The binder covered a mixed surface on shikimate kinase from Arcanobacterium phocae, an enzyme of the pathway that supplies aromatic amino acids. A glycine-containing loop ran into a helix bearing both hydrophobic and charged side chains, and a neighbouring stretch added acidic groups. The starting design, a 65-residue minibinder with three helices, made most of its contacts through the third. Nothing here was tested at the bench, and all structures and effects on binding are a model's predictions.

Target sequence: MTAIVIIGPDGAGKTTLVAGLETHGYTVADVDTIVAEQLGVSDEDLFTEIPCSQRHVLAGDLIRDLFTDIAAEPETDFAVALPADFFEHEYLSSMVFDAKREARVFVLSLECSVAELVKRLGLFGPRATNIVLPRKELRMWLNERMPQYQKYADWTLDTTGYTLAQMADAVPKHVIMLINSASSPS

Starting binder sequence: MDEAMRKLEAAVEKLKSDFERTGKFSEEAQAELLRVLREEFGLSLEEARRQVRFHKRWIRERGDR

Predicted starting complex, target first:
């Protein structure tokens, strides 16, 4: 069975999709959540208080172990959500590229409009104005990263139009159907 | 409006330059950014806290590479 590797910006729905896949029988890992647990910090503190180099080392070790398990357990359905910045560390990015080249993983990239990310991340400016305070930064962040996600993606899903409920149920079902069609005769 | 934006930009720049110099987000710079967001832009405490966390993450991810 081909494992699902989920990439994309934070707020695009990676964690919700992983949770939905788990309810459909997938063995799942959200790399950022596990690294935060290993460090004894909240998910938010992971990104604000922990040096990126330390986070990337722990993520790399975890991803290597997960990809080893994927290769060793062909009958197990895996889904792994990667850090939004996985490609910024050559070790992480080369593991994904090699697994993709060897057809051991299917890379699903999630994307989302800036306006929807602002909403999901709770970054609204004053309601009486049209000012969205971090929009410039989010736009720059996405513009820098989208070519990288496209480089690795087998499939890109725009999540702008989906509710959280759809991301947790209807979208996982669709993703499962897509993967089964691509990876085996049915 | 221009004044509030200048205060916001200055507070973010202070947070950034303190981080670049020391590797830490100073409590004083975080408190000032929070104050500007609340007082000049009228954000609730939780809205302002999310903005502060976003800026800290943005600064770290661009500065720690």
């Amino acid at each position: 069975m081909t494992a699902i590797v989920i990439i994309g910006p934070d707020g695009a729905g990676k964690t919700t999709l992983v949770a939905g896949l788990e309810t459909h029988g997938y063995t799942v890992a959200d790399v950022d959540t596990i690294v935060a647990e290993q460090l004894g910090v909240s998910d938010e503190d992971l990104f604000t208080e922990i040096p990126c180099s330390q986070r990337h080392v722990l993520a790399g070790d975890l991803i290597r172990d997960l990809f080893t398990d994927i290769a060793a357990e062909p009958e197990t359905d895996f889904a792994v959500a990667l850090p939004a910045d996985f490609f910024e560390h050559e070790y992480l990015s080369s593991m994904v590229f090699d697994a993709k080249r060897e057809a051991r993983v299917f890379v699903l990239s999630l994307e989302c409009s800036v306006a929807e990310l602002v909403k999901r991340l709770g970054l609204f400016g004053p309601r009486a104005t049209n000012i969205v305070l971090p929009r410039k930064e989010l736009r720059m962040w996405l513009n820098e990263r989208m070519p990288q996600y496209q480089k690795y993606a087998d499939w890109t899903l725009d999540t702008t139009g989906y509710t959280l409920a759809q991301m947790a149920d209807a979208v996982p079902k669709h993703v499962i159907m897509l993967i089964n069609s691509a990876s085996s005769p049915s | 409006m221009d004044e509030a934006m200048r205060k916001l930009e200055a507070a973010v720049e202070k947070l950034k330059s303190d981080f670049e110099r020391t590797g830490k987000f100073s409590e004083e710079a975080q408190a000032e950014l929070l104050r500007v967001l609340r007082e000049e832009f009228g954000l609730s405490l939780e809205e302002a806290r999310r903005q502060v966390r976003f800026h800290k993450r943005w600064i770290r991810e661009r500065g720690d590479r």

## Design 1: E3P

Glu3, near the start of the binder's first helix, had no lasting contact with the target. According to the model, E3P likely had no effect on binding. Pro3 made no contact either, although binder Phe41 lost target Pro126 and binder Gln51 lost its hydrogen bond to target Phe124. Proline was probably tolerated because a helix's first turn does not need the backbone NH that it lacks. The starting design remained the current lead.

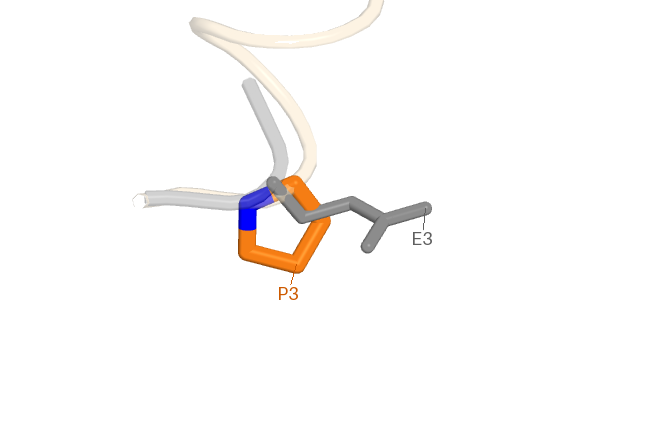
E3P, with no target residue near enough to draw; close-ups show the old side chain in gray, the new one in orange and target residues in blue. These views use one predicted model apiece and draw its polar contacts as dashes; some don't hold up in repeat predictions, and the text doesn't count them.

## Design 2: E20V/L37Y/Q51H

Binder Glu20 and Leu37, in the first and second helices, had no steady target contacts, while Gln51 in the third hydrogen-bonded to the backbone of target Leu123 and Phe124. Predicted binding of the E20V/L37Y/Q51H variant was on par with that of the current lead. Val20 stayed clear of the target, Tyr37 reached target Leu133, and His51 kept the hydrogen bonds while packing against target Leu123 and Pro134. Binder Arg65 lost its salt bridge to target Glu88. Gains and losses may have cancelled, and the set was not kept.

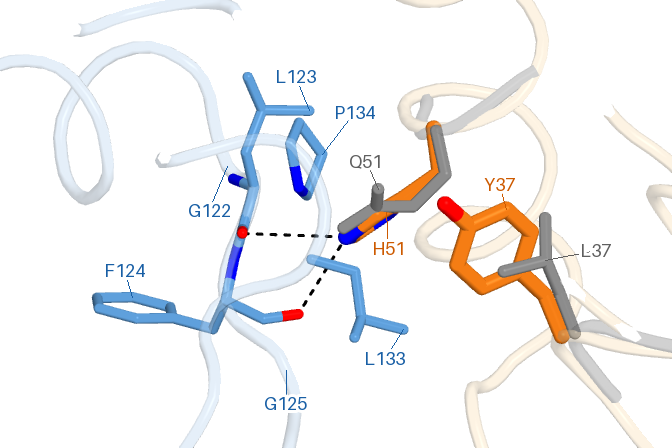
Q51H and L37Y, with target Leu123, Phe124, Leu133 and Pro134.

## Design 3: L8E/R57W/D64N

Binder Leu8, in the first helix, only grazed target Leu133. In the third helix, Arg57 formed a salt bridge with target Asp10 and lay against Phe47 and Trp141, while Asp64 packed against target Cys52 and hydrogen-bonded to its backbone. Taken together, L8E/R57W/D64N appeared to disfavor binding heavily in the model, and the set was dropped. The binder could not be placed reliably, so there were no new contacts to read. Putting a bulky, neutral ring where a positive charge had met Asp10 is a plausible cause, but the other replacements may have contributed.

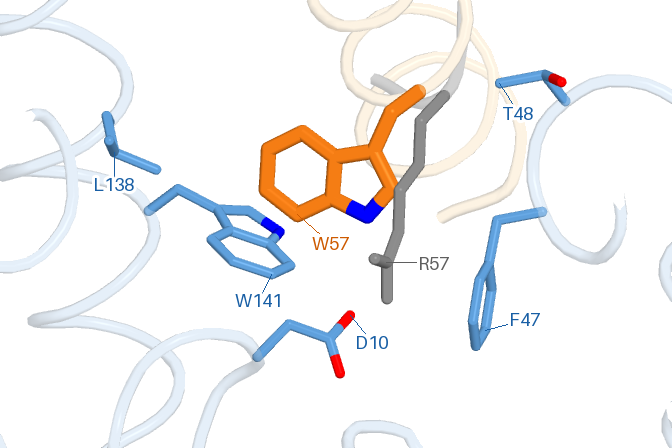
R57W, with target Asp10, Phe47 and Trp141.

## Design 4: F54M

Phe54, midway along the binder's third helix, nestled among target Leu123, Pro134, Glu137, Leu138 and Trp141. With F54M, predicted binding dropped. Met54 retained only Leu123. Binder Trp58 picked up Pro134 and Leu138 but lost target Met140, and binder Arg57 came away from Trp141. A slim, flexible chain apparently could not fill this hollow as a flat ring did, so Phe54 stayed.

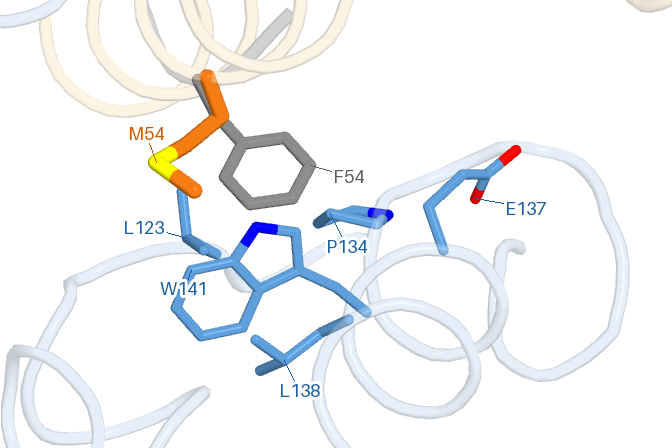
F54M, with target Leu123, Pro134, Glu137, Leu138 and Trp141.

## Design 5: F41I/H55K/D64V

Phe41, in the binder's second helix, rested on target Pro126. In the third helix, His55 brushed target Glu137 and Asp64 held target Cys52. The computed verdict on F41I/H55K/D64V was a probable wash. Ile41 packed against target Val132 instead, Lys55 formed a salt bridge with Glu137, and Val64 made no lasting contact. The new charge pair may have offset the lost hydrogen bond to Cys52, though the effects could not be separated. None was carried forward.

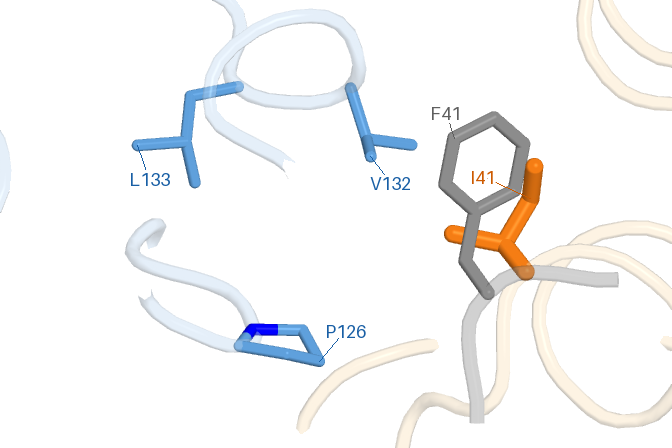
F41I, with target Pro126, Val132 and Leu133.

## Design 6: L43S

Leu43, in the loop between the binder's second and third helices, lay against target Gly125 and Pro126. L43S left predicted binding essentially unchanged. The small, polar Ser43 only skimmed Pro126, binder Gln51 lost its hydrogen bond to target Leu123, and binder Arg53 gained packing against target Thr48. The leucine's contact with the target loop seemed to matter little, but with nothing gained overall, Leu43 stayed.

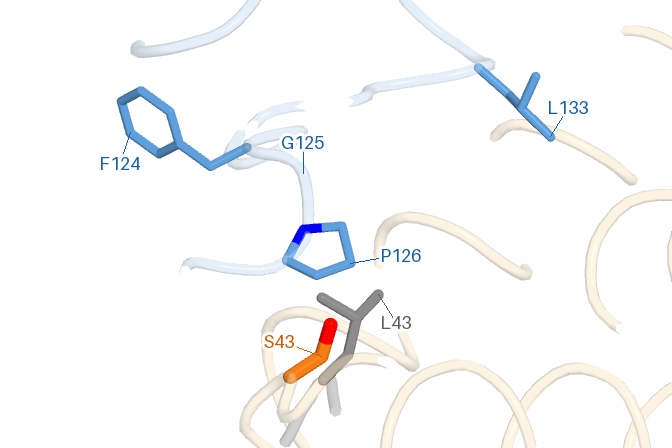
L43S, with target Gly125 and Pro126.

## Design 7: Q51F/W58F/D64E

These positions all lay in the binder's third helix. Gln51 bonded to the backbone of target Leu123 and Phe124, Trp58 covered target Glu137, Met140 and Trp141, and Asp64 met target Cys52. By the model's account, Q51F/W58F/D64E likely made no difference to binding. Phe51 traded hydrogen bonds for packing against target Leu123, Ile131 and Pro134, suggesting that a ring could substitute for polar contacts there. Phe58 kept the tryptophan's partners, and Glu64 kept Cys52 while adding target Pro51. Binder Arg53 lost its salt bridge to target Glu44, and the set was not adopted.

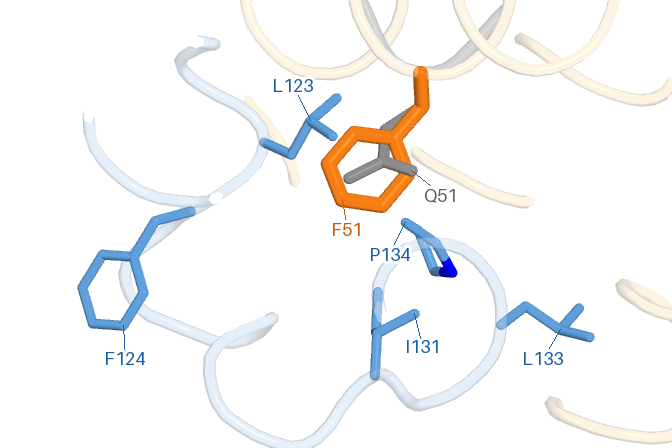
Q51F, with target Leu123, Phe124, Ile131 and Pro134.

## Design 8: L43Y

Binder Leu43, against target Gly125 and Pro126, was next exchanged for an aromatic residue. The L43Y variant was predicted to bind about as well as the current lead. Tyr43 touched the same residues, while a few contacts lapsed elsewhere, including that of binder Phe41 with Pro126. With serine and tyrosine both tolerated, this position looked like a forgiving edge of the interface. The current lead was unchanged.

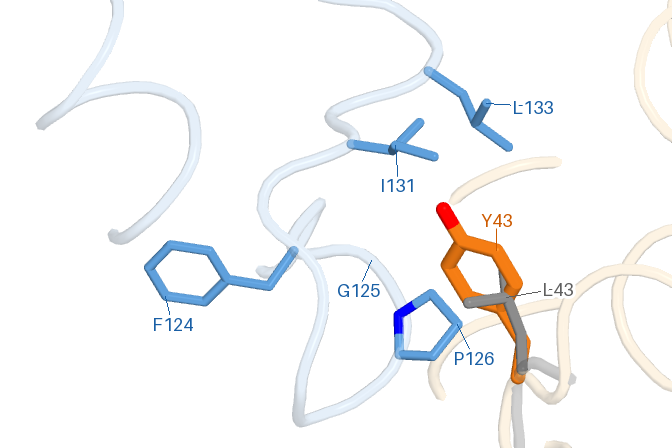
L43Y, with target Gly125 and Pro126.

## Design 9: M5E/Q51H/R57K

Met5, in the binder's first helix, had no steady target contact. Binder Gln51 bonded to the backbone of target Leu123 and Phe124, and binder Arg57 bridged to target Asp10 while lying against Phe47 and Trp141. As a group, M5E/Q51H/R57K appeared to favor binding in the model, and this design became the current lead.

Glu5 packed against target Val132 and hydrogen-bonded to its backbone, and binder Glu9 and Val12 settled against target Leu133. His51 packed against Leu123 without the earlier hydrogen bonds, Lys57 preserved the arginine's contacts, and binder Phe41 moved from target Pro126 to Ile131. Bringing the first helix into the interface may explain the gain, but no replacement was tested separately.

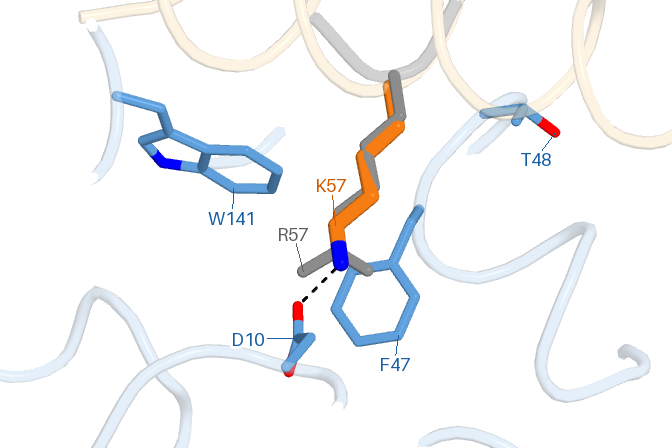
R57K, with target Asp10, Phe47 and Trp141.

## Design 10: H55R/W58V/E61Y

In the current lead, binder His55 lay against target Leu133 and hydrogen-bonded to Glu137, and binder Trp58 rested on Glu137 and Trp141. Further along the helix, Glu61 touched Trp141 and paired with target Arg145, but sat near the like charges of target Asp10 and Asp85. Given H55R/W58V/E61Y, predicted binding fell, and the set was discarded.

Arg55 made only glancing contacts, while Val58 kept its partners. Tyr61 packed against target Asp85, Glu88 and Arg145 and hydrogen-bonded to Glu88, but could not form a salt bridge. The binder's first helix also lost contacts with target Val132 and Leu133. Those losses may have outweighed any relief from charge repulsion.

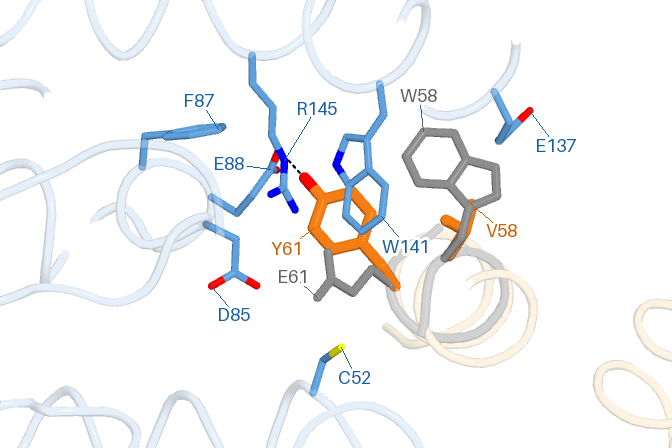
E61Y and W58V, with target Asp85, Glu88, Glu137, Trp141 and Arg145.

## Design 11: L37Y

Leu37, in the binder's second helix, still had no steady target contact. The model rated L37Y a probable improvement, and it joined the current lead. Tyr37 packed against target Ile131, as did binder His51, and binder Arg50 regained contact with target Gly122. The longer aromatic side chain presumably spanned a gap that leucine could not. In design 2 the same replacement had met Leu133 with no net predicted benefit, so its value may have depended on the surrounding residues.

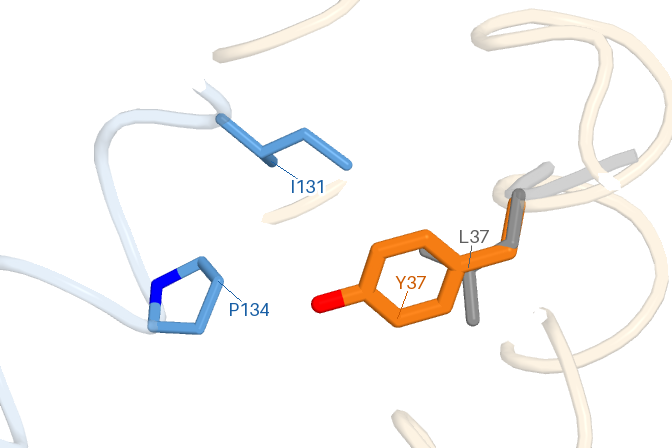
L37Y, with target Ile131 and Pro134.

## Design 12: Y37R

Binder Tyr37, now resting on target Ile131, was exchanged for arginine. Y37R sharply weakened predicted binding. Arg37 hydrogen-bonded to the backbone of target Val132, but binder Glu5 lost its own bond there, and binder Glu9 and Val12 came off target Leu133. Since leucine had been acceptable without touching Ile131, lost packing was probably not the whole story. The charged side chain may have disturbed the first helix's seating on this hydrophobic patch. Tyr37 was retained.

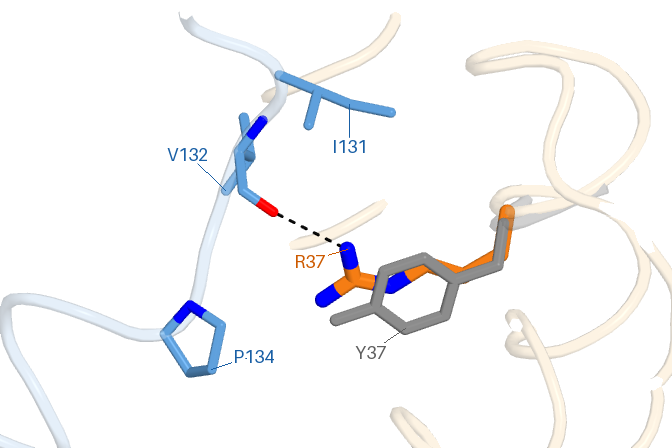
Y37R, with target Ile131, Val132 and Pro134.

## Design 13: W58F

Binder Trp58 lay across target Glu137, Met140 and Trp141. Going by the model, W58F likely enhanced binding, and it was carried forward. Phe58 touched the same residues, so the contacts did not explain the gain. The smaller ring may simply have fitted better against the target helix, although no net benefit had shown in design 7, where it came with other replacements on the starting sequence.

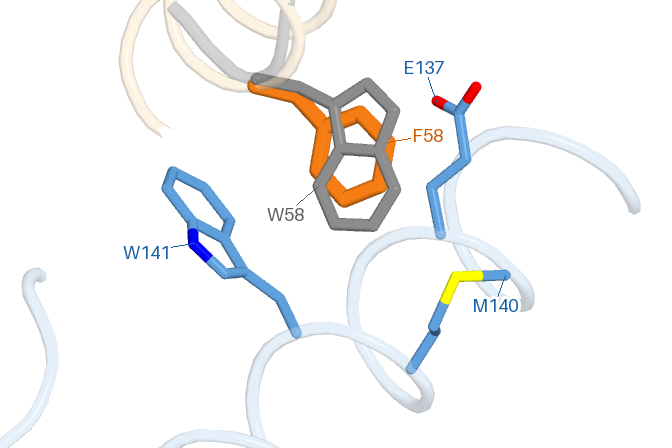
W58F, with target Glu137, Met140 and Trp141.

## Design 14: F54I

Binder Phe54 still filled the hollow lined by target Leu123, Pro134, Glu137, Leu138 and Trp141. Predicted binding of the F54I variant was weaker than that of the current lead. Like methionine before it, Ile54 held only Leu123. Binder His51 and Phe58 picked up Pro134 and Leu138 respectively, evidently without making up the loss. Hydrophobicity alone seemed insufficient without the ring's breadth and reach, and Phe54 was kept.

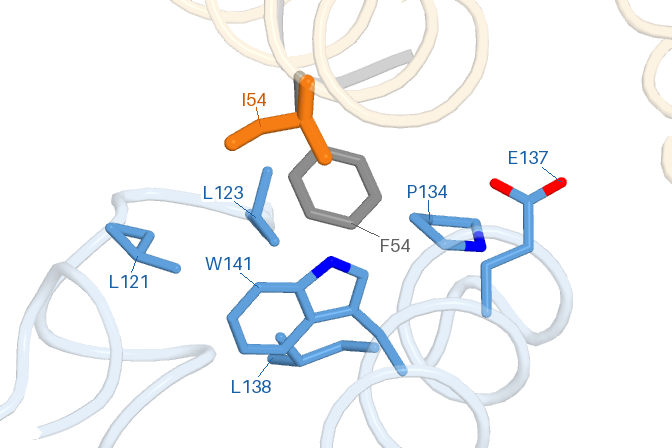
F54I, with target Leu123, Pro134, Glu137, Leu138 and Trp141.

## Design 15: F41L/F54I/K56T

Binder Phe41 rested on target Ile131, and Phe54 occupied its hollow. Lys56, also in the binder's third helix, lay against target Thr48 and formed a salt bridge with Glu49. In combination, F41L/F54I/K56T appeared to disfavor binding strongly in the model and was rejected. Leu41 kept Ile131, Ile54 reached only target Leu123 and Pro134, and Thr56 kept Thr48 but lost the salt bridge. Binder Glu5 and Tyr37 also let go of target Val132 and Ile131. The predicted decline exceeded that of F54I alone, suggesting an added cost from one or both of the other replacements.

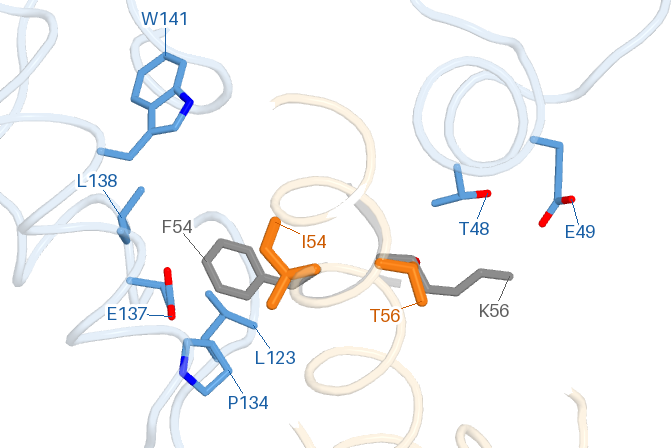
F54I and K56T, with target Thr48, Glu49, Leu123, Pro134 and Trp141.

## Design 16: K57P

Binder Lys57 paired its charge with target Asp10 and laid its chain against Phe47 and Trp141. With K57P, predicted binding dropped steeply, so the lysine stayed. Pro57 touched target Phe47 and Thr48 but neither Asp10 nor Trp141, and contacts shifted as far away as binder Leu43. Proline removed the charge and probably also distorted the main binding helix. Together with design 3, this suggested a preference for a long, positive side chain.

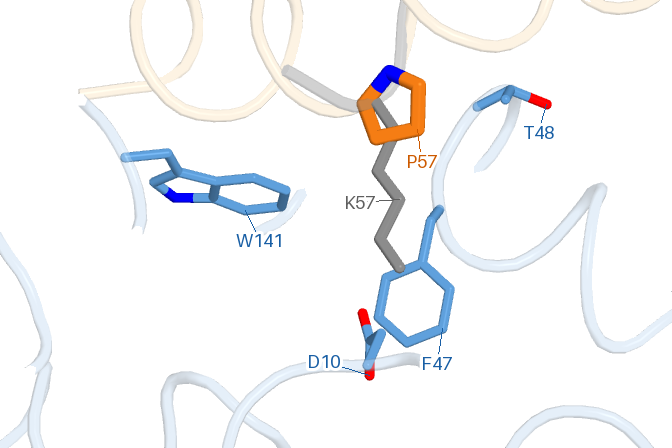
K57P, with target Asp10, Phe47, Thr48 and Trp141.

## Design 17: R65Y

Arg65, the binder's final residue, formed salt bridges with target Glu88 and Glu144. R65Y came out of the prediction as a probable wash and was not kept. Tyr65 lost both bridges and merely brushed target Cys52, while binder Arg53 lost its bridge to target Glu44. Charge pairs at a mobile, water-exposed chain end often contribute little, which may have been the case here.

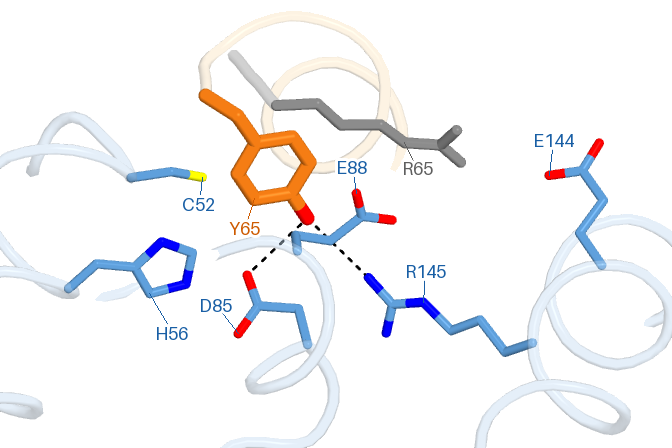
R65Y, with target Cys52, Glu88 and Glu144.

## Design 18: H51T

Binder His51 packed between target Leu123 and Ile131. H51T greatly weakened predicted binding and was discarded. Thr51 touched only target Pro134, and binder Leu43 lost target Gly125, Pro126 and Ile131. Glutamine, histidine and phenylalanine had all reached Leu123, so threonine was probably too short to hold the target loop. Its branching next to the backbone also suits a helix poorly.

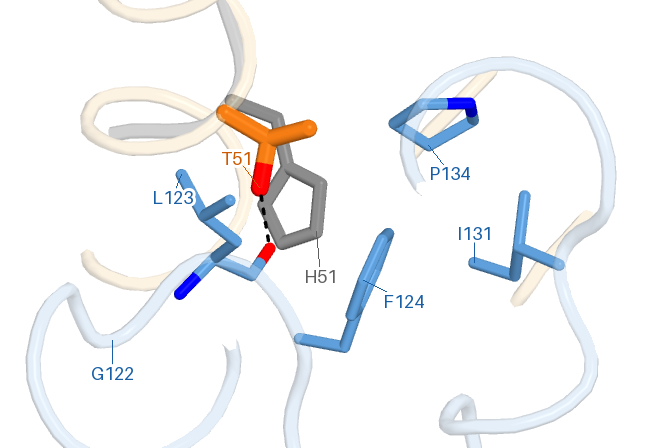
H51T, with target Leu123, Ile131 and Pro134.

## What the predictions favored

The best design overall was design 13, carrying M5E/L37Y/Q51H/R57K/W58F. It was predicted to bind far better than the starting design, with a confidently modelled interface.

Final binder sequence: MDEAERKLEAAVEKLKSDFERTGKFSEEAQAELLRVYREEFGLSLEEARRHVRFHKKFIRERGDR

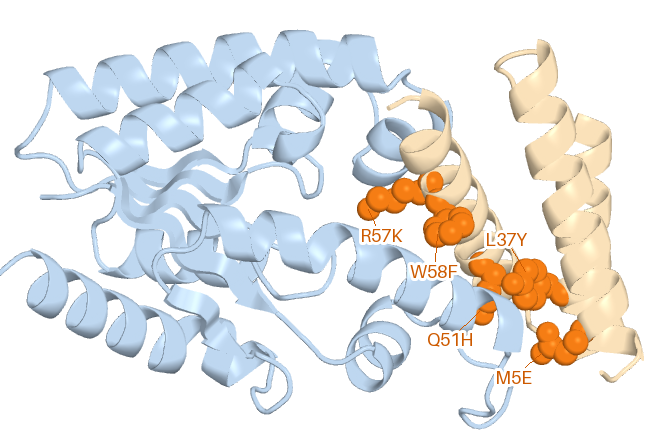
The final complex, with the target in pale blue, the binder in pale orange and side chains that differ from the start as orange spheres.

The predictions favored a core built on the binder's third helix. Position 54 did best as phenylalanine, filling the hollow between target Leu123 and Trp141, and position 58 preferred phenylalanine to tryptophan beside target Met140. Position 57 suited lysine or arginine, which could reach target Asp10 while lying against its aromatic neighbours. Position 51 called for a side chain long enough to meet target Leu123.

Beyond that core, the better designs also covered target Ile131, Val132 and Leu133, using binder Tyr37 and the first-helix face that carried Glu5, Leu8, Glu9 and Val12. Binder positions 3, 43 and 65 tolerated the replacements tried. The predictions argued against methionine or isoleucine at binder position 54, threonine at 51, proline at 57 and arginine at 37.